The target is a 3-hydroxyacyl-ACP dehydratase of the FabZ family, or possibly one domain of it: MIDLSYAPTELPQVLDLVSVDSASAELTLQIQPALVWFQGHFPQTPILPGVVQLNWVRIVAARLWQEHAHWLSTASQLEAIKFQQVIRPGDTVQLHMQLQPDRRRVQFTYFSDAKVFASGRLVAAL

The starting design is a minibinder of 64 residues: MTAEELAAAVDEEKARFRSNFDLDLEPVADEPEVETDGGDPFLRVAFKLRNDPDDELEVFVPAR

Predicted starting complex, target first:
Amino acid sequence: MIDLSYAPTELPQVLDLVSVDSASAELTLQIQPALVWFQGHFPQTPILPGVVQLNWVRIVAARLWQEHAHWLSTASQLEAIKFQQVIRPGDTVQLHMQLQPDRRRVQFTYFSDAKVFASGRLVAAL
Amino acid sequence: MTAEELAAAVDEEKARFRSNFDLDLEPVADEPEVETDGGDPFLRVAFKLRNDPDDELEVFVPAR
């Protein structure tokens, strides 16, 4: 259903849309080593930048919930952002998102099994 | 990692957040602790968000 292959050096590959409804979604993502975001970040220790993880939430949420895309694609207010464990080239990760349209915000968690990589909330720009 | 390399990495992260989220991050003065992930040592570098002393953002930078 959702396809990010139009920008394979900038966006992850969607392996599965595990679930989706009007306010929540879970995807399985492949973090391919060819992503440009690993270049220089960091030499000998490539990890996915936190800002990229946040941008991907905006992009994916806007694609899944097009009724809300106008505020999702530019959501720039950050709440409770925690980067807990690094995401590395080749990782397969799940992304869970919970939309709260009345608050114009989306809560997200990047995880794999019991391991949490990152979590937080993005809120509509003022 | 040298002090110069650390400063450059921190500046790059600040620029990314400014560019993508229009956020000006100010480093917190505390010495970051080393944290190991998958056998690699990292520093958790903390930044203040929006002049709220209770609202911080931490990013990973390699310690080595």
């Amino acid at each position: 259903m959702i396809d990010l292959s139009y920008a394979p050096t900038e966006l992850p590959q969607v392996l599965d849309l595990v679930s989706v409804d009007s306010a929540s979604a879970e995807l399985t993502l492949q973090i391919q080593p060819a992503l440009v975001w690993f270049q220089g970040h960091f030499p000998q220790t490539p990890i996915l930048p936190g800002v990229v993880q946040l941008n991907w939430v905006r992009i994916v949420a806007a694609r899944l919930w097009q009724e809300h895309a106008h505020w999702l694609s530019t959501a720039s207010q950050l709440e409770a952002i925690k980067f807990q464990q690094v995401i590395r080239p080749g990782d397969t990760v799940q992304l869970h998102m919970q939309l709260q349209p009345d608050r114009r915000r989306v809560q997200f968690t990047y995880f794999s099994d019991a391991k949490v990589f990152a979590s937080g909330r993005l809120v509509a720009a003022l | 990692m040298t002090a110069e390399e650390l400063a450059a990495a921190v500046d790059e992260e600040k620029a990314r957040f400014r560019s993508n989220f229009d956020l000006d991050l100010e480093p917190v003065a505390d010495e970051p602790e080393v944290e190991t992930d998958g056998g690699d040592p990292f520093l958790r570098v903390a930044f203040k968000l929006r002049n709220d002393p209770d609202d911080e953002l931490e990013v990973f930078v390699p310690a080595r």

The site has two neighbouring parts. The binder's helix lies across a largely hydrophobic patch formed by the target's Pro49, Val51, Leu54 and Leu78. The binder's sheet meets the target strand running from Phe83 to Arg88, along with the target loop residues Phe42, Thr45 and Ile47. All structures and binding outcomes here are computed predictions, and none has been measured.

Each candidate is built from the reference, the best design so far, and compared with it. Its mutations carry forward only if it becomes the new reference.

With p.Val59Ala, predicted binding is much weaker. Val59, on the binder's fourth strand, only grazes the target's Phe83, yet with alanine the model cannot place the binder reliably. So small a contact hardly explains the loss; valine, which favors strands, may be supporting the binder's own sheet.

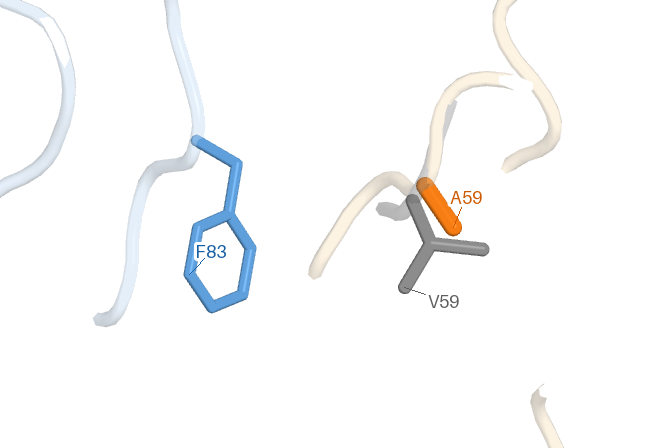
The p.Val59Ala site beside target Phe83, with the old side chain gray, the new one orange and the target blue. These views use one predicted model apiece and draw its polar contacts as dashes; a bond that most other predictions lack is treated as absent in the text.

The mutation p.Asp55Glu makes computed binding go up, and this candidate becomes the reference. On the fourth strand, aspartate merely brushes the target's Leu78. Glutamate, one methylene longer, rests against target Glu79 and hydrogen bonds to the backbone of Ala80. That reach seems to outweigh the packing lost between binder Leu57 and target Phe83.

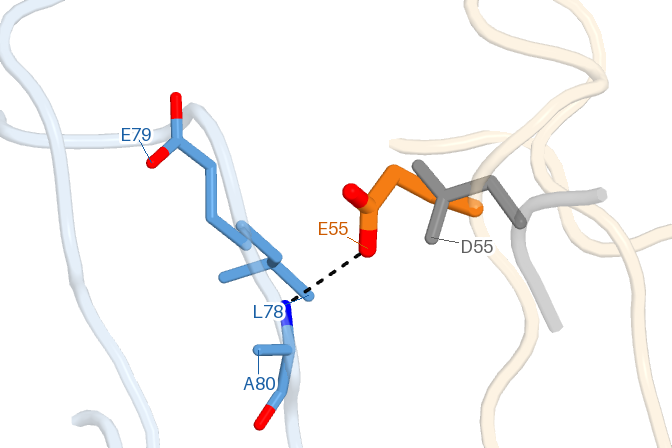
A view of p.Asp55Glu with target Leu78, Glu79 and Ala80.

The pair p.Asp37Trp/p.Phe42Val is predicted to be very harmful. Binder Asp37, on the second strand, holds the target's Val86 and forms a salt bridge with its Arg88. Binder Phe42, on the third, covers target Thr45, Ile47 and Val86. The mutant has no dependable docked arrangement, and either change could be responsible.

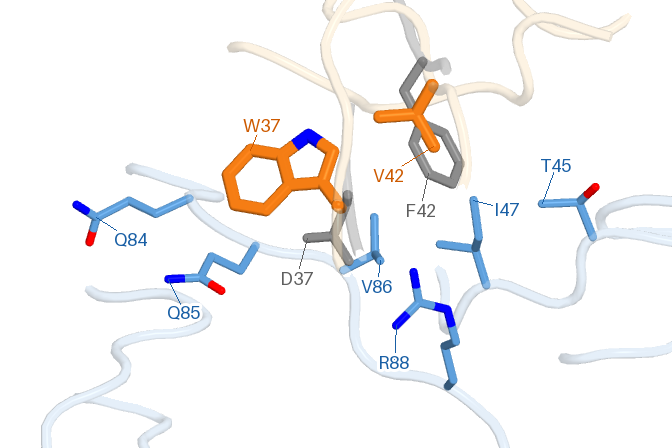
The p.Asp37Trp/p.Phe42Val sites among target Thr45, Ile47, Val86 and Arg88.

Computed binding goes down sharply with p.Pro62Gly. This fourth-strand proline sits against the target's Phe42 and Thr45, whereas glycine only skims target Phe42 and Ile47. Removing the ring probably costs both nonpolar surface and backbone rigidity.

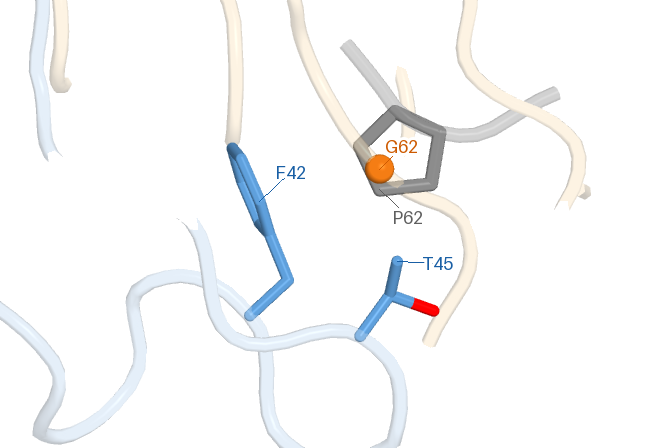
A close-up of p.Pro62Gly with target Phe42 and Thr45.

The candidate carrying p.Glu55Thr is less likely to bind, by the model. The contacts with target Glu79 and Ala80 disappear, although binder Val59 now leans on target Phe83. Threonine suits strands but appears too short to span this gap.

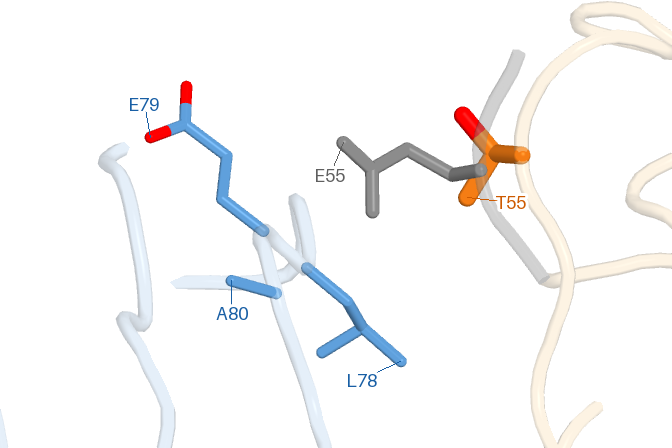
Target Leu78, Glu79 and Ala80 around p.Glu55Thr.

The mutation p.Phe60Asn is predicted to be harmless but no improvement, so the reference stands. The fourth-strand ring lies along target Phe83 through Val86. Asparagine keeps the Val86 contact and hydrogen bonds to the Phe83 backbone, while binder Asp37 and Arg44 pick up target Gln85 and Gln84, respectively. These gains may offset the missing ring.

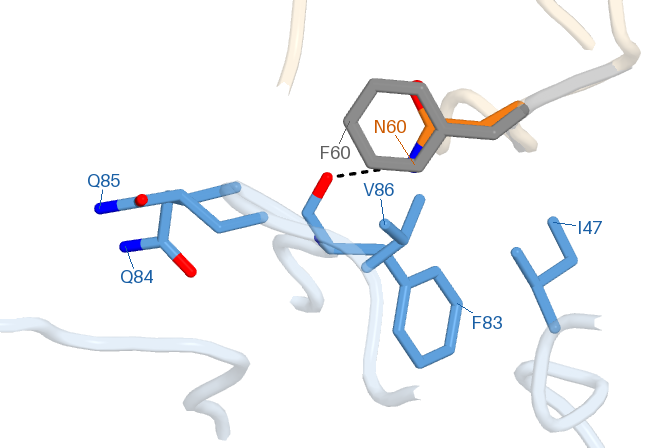
The p.Phe60Asn site with target Ile47 and Phe83 through Val86.

Predicted binding is about the same with p.Glu58Asp, which is not kept. Either acid at this fourth-strand position makes only glancing contact with target Phe83, so shortening it changes little at the interface.

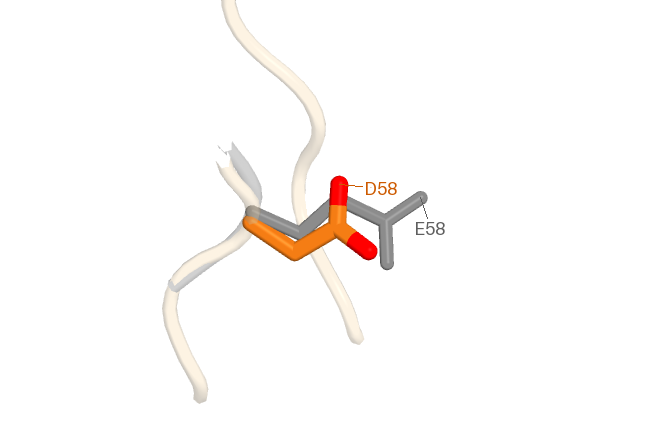
The p.Glu58Asp site, with no target residue near enough to draw.

Together, p.Leu23Ala/p.Arg44Thr are predicted to destabilize the complex. Alanine in the binder's loop still meets target Leu78, but threonine on the third strand loses arginine's hydrogen bonds to the backbone of target Phe83 and Gln84. The binder helix shifts its contacts, and binder Asp22 gains a backbone hydrogen bond with target Ser76. Losing arginine is a plausible cause, though the pair does not isolate it.

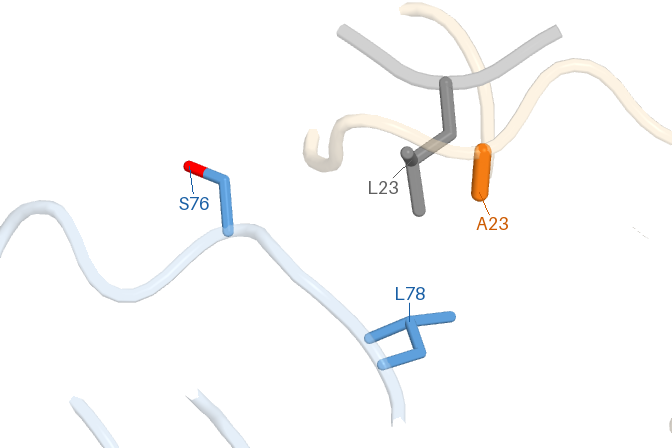
A view of p.Leu23Ala with target Ser76 and Leu78.

With p.Glu55Asp/p.Leu57Phe, predicted binding is weaker. On the fourth strand, phenylalanine settles against target Ile81 and Phe83, a fuller contact than leucine makes. Aspartate, however, gives up the hydrogen bond to target Ala80, and the added packing apparently cannot compensate.

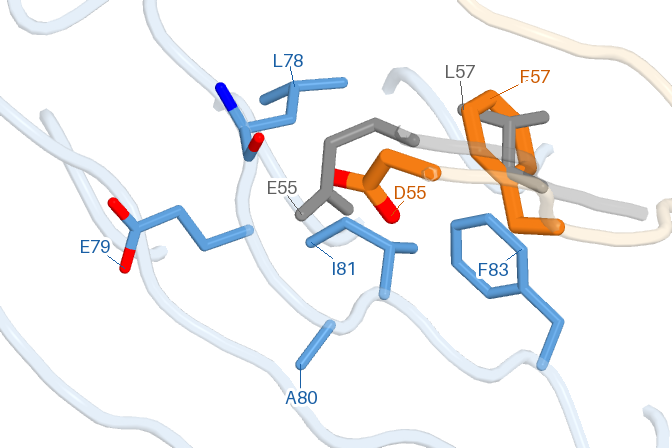
The p.Glu55Asp/p.Leu57Phe sites with target Leu78 through Ile81 and Phe83.

Computed binding goes down with p.Glu55Leu. Leucine finds a hydrophobic partner in target Leu78 but leaves Glu79 and Ala80. Its side chain cannot hydrogen bond, suggesting that this position needs a polar tip as well as length.

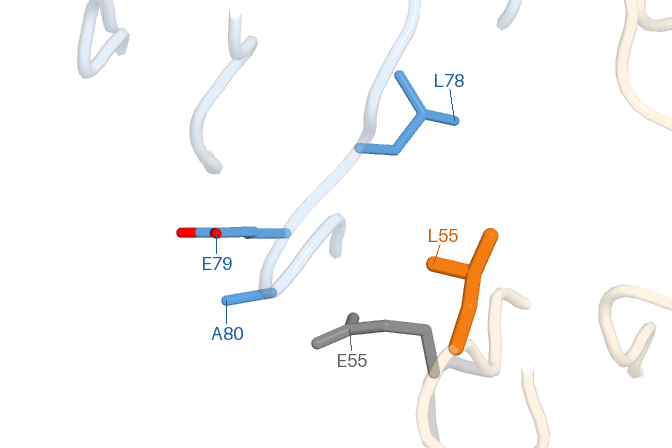
A close-up of p.Glu55Leu with target Leu78, Glu79 and Ala80.

The combination p.Glu56Trp/p.Pro62Ala, both on the fourth strand, is predicted to be harmful. Tryptophan, like glutamate, scarcely reaches target Ile81. Alanine retains proline's contact with target Phe42 but loses Thr45, and the binder helix loses packing against target Phe42 and Pro49. This fits a preference for proline, though tryptophan may contribute.

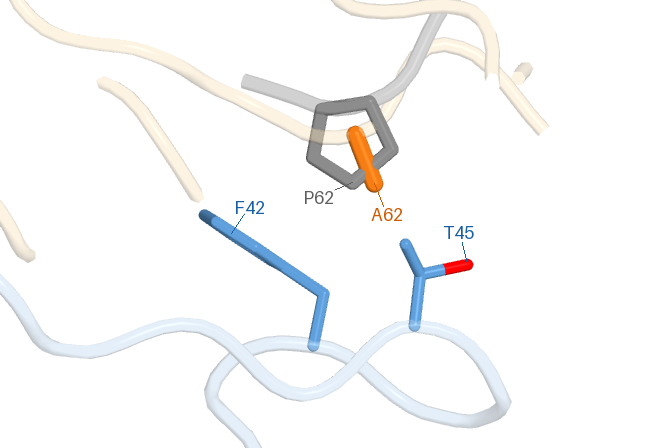
Target Phe42 and Thr45 beside p.Pro62Ala.

With p.Asp37Phe, predicted binding is stronger, and the mutation joins Glu55 in the reference. The salt bridge to target Arg88 and the hydrogen bond to Val86 go, as does binder Arg44's bond to target Phe83. In exchange, the ring spreads over target Gln84, Gln85 and Val86, while its backbone still bonds to Arg88. Broad packing seems worth more here than a charge pair.

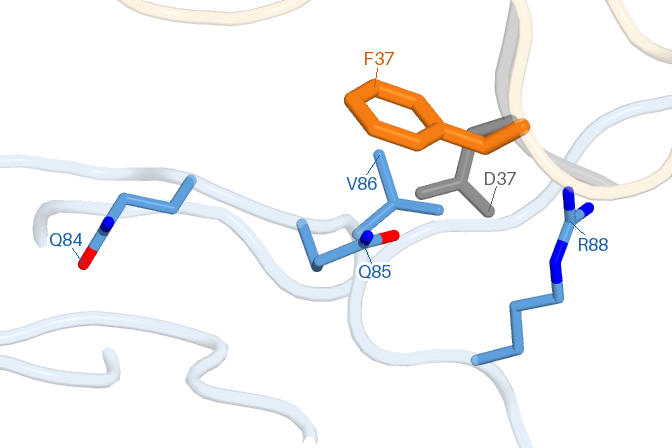
The p.Asp37Phe site with target Gln84, Gln85, Val86 and Arg88.

By the model, p.Leu25Phe makes the design far less likely to bind. Neither side chain at this first-strand position keeps a lasting contact with the target. Binder Phe17, however, moves off target Leu78 and onto Gly50 and Phe83, so the bulkier ring may be disturbing how the helix sits.

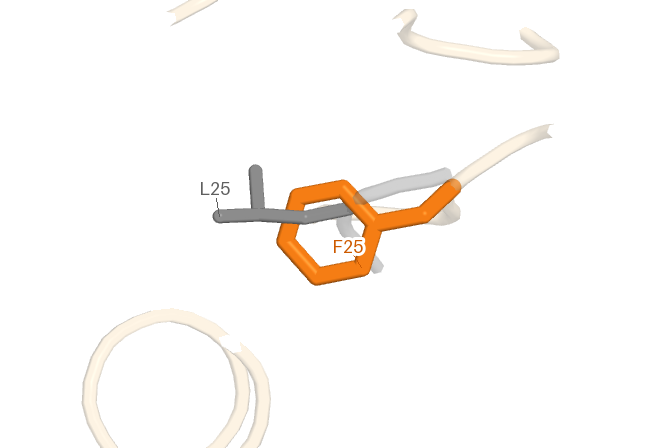
A view of p.Leu25Phe, with no target residue within drawing range.

The pair p.Asn20Met/p.Gly38Asp is predicted to stabilize the complex, and both mutations enter the reference. In the helix, methionine preserves asparagine's contact with target Val51 and its backbone hydrogen bond to Arg58, and adds target Trp37 and Val52. The loop aspartate only brushes target Arg88. A flexible nonpolar chain suits those hydrophobic neighbours, but the gain cannot be assigned to either mutation alone.

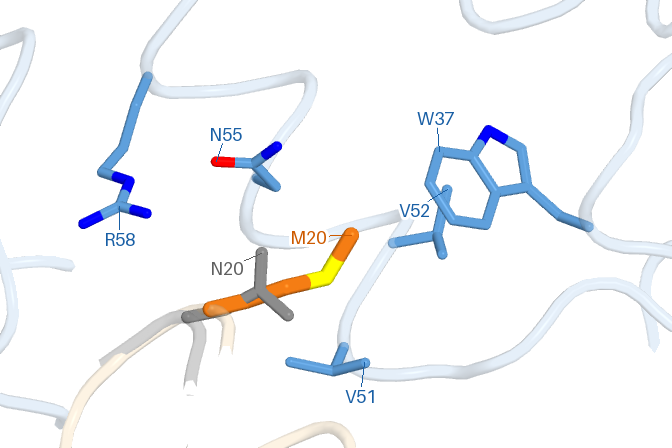
The p.Asn20Met site among target Trp37, Val51, Val52, Asn55 and Arg58.

Predicted binding is weaker with p.Arg44Phe. In the current reference, arginine again donates a hydrogen bond to the backbone of target Phe83. Phenylalanine has no side-chain donor and finds no consistent packing, which likely explains the drop.

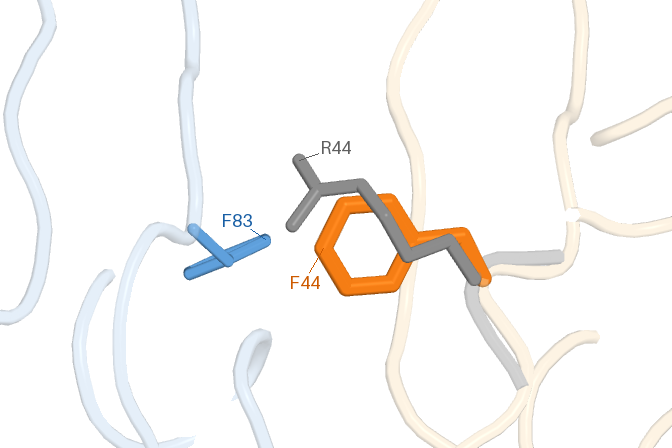
A close-up of p.Arg44Phe with target Phe83.

The mutation p.Glu58Ser leaves computed binding essentially unchanged and is not carried forward. Serine, like glutamate, just skims target Phe83, so the negative charge appears dispensable.

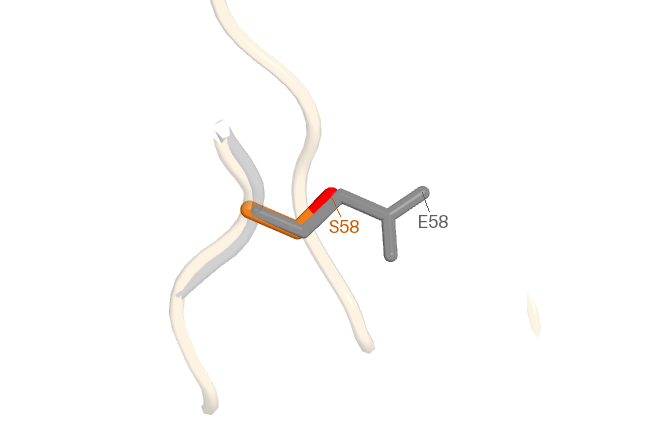
The p.Glu58Ser site, with no target residue close enough to show.

For p.Phe21Gln, computed binding goes down steeply. This helix phenylalanine nestles among the target's Val51, Leu54, Asn55, Arg58, Ser76 and Leu78. Glutamine offers only a hydrogen bond to Arg58, probably poor compensation for uncovering the hydrophobic patch.

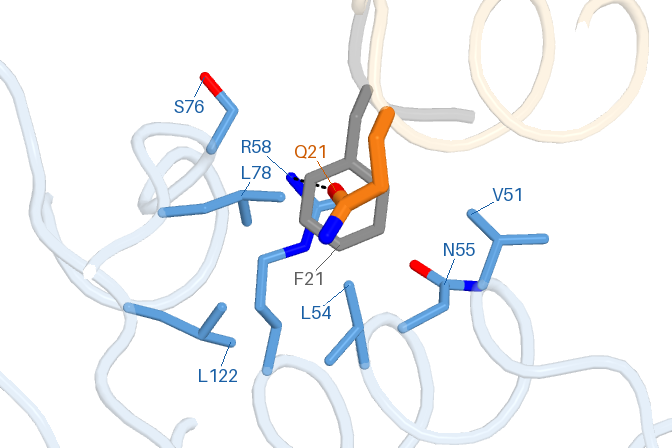
Target Val51, Leu54, Arg58 and Leu78 around p.Phe21Gln.

The mutation p.Glu12Asp is predicted to be harmless, with no gain, and the reference stays. The helix glutamate makes only a marginal contact with target Gly40, and losing it with the shorter aspartate seems immaterial.

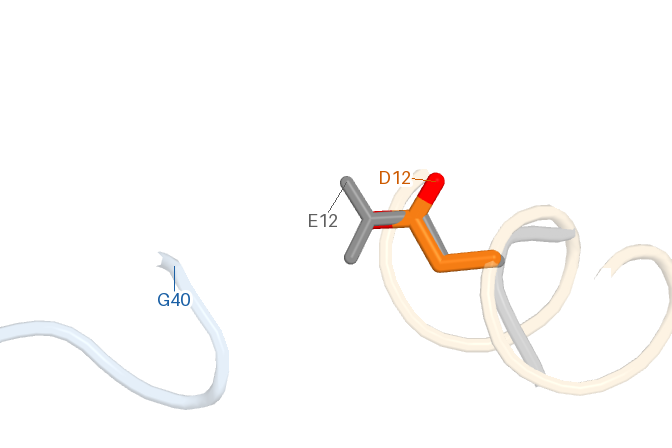
A view of p.Glu12Asp with target Gly40.

The best design overall carries p.Asn20Met/p.Asp37Phe/p.Gly38Asp/p.Asp55Glu. Its predicted binding is much stronger than the starting design's, and the model is confident in its interface. Its sequence is: MTAEELAAAVDEEKARFRSMFDLDLEPVADEPEVETFDGDPFLRVAFKLRNDPDEELEVFVPAR

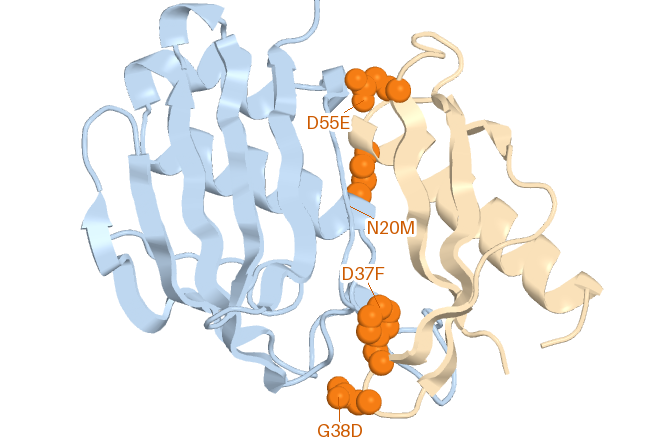
The whole final complex, with the target pale blue, the binder pale orange and the mutated side chains as orange spheres.

Against this target, the predictions favor a helix that covers the patch around target Val51 with nonpolar side chains: an aromatic Phe21 and probably Met20, which is tested only alongside Asp38. On the binder's sheet, they favor Phe37 over target Gln84 to Val86, and Pro62 against the target loop. They also favor long polar side chains that reach the target's backbone, Glu55 to Ala80 and Arg44 to Phe83.

Binder positions 12, 58 and 60 tolerate the polar replacements tried. The predictions argue against shortening Glu55, swapping it or Arg44 for a hydrophobic residue, making position 21 polar, and combining Trp37 with Val42 in the binder. They also warn against shrinking Val59 or enlarging Leu25, which make little or no contact with the target but may hold the binder in shape.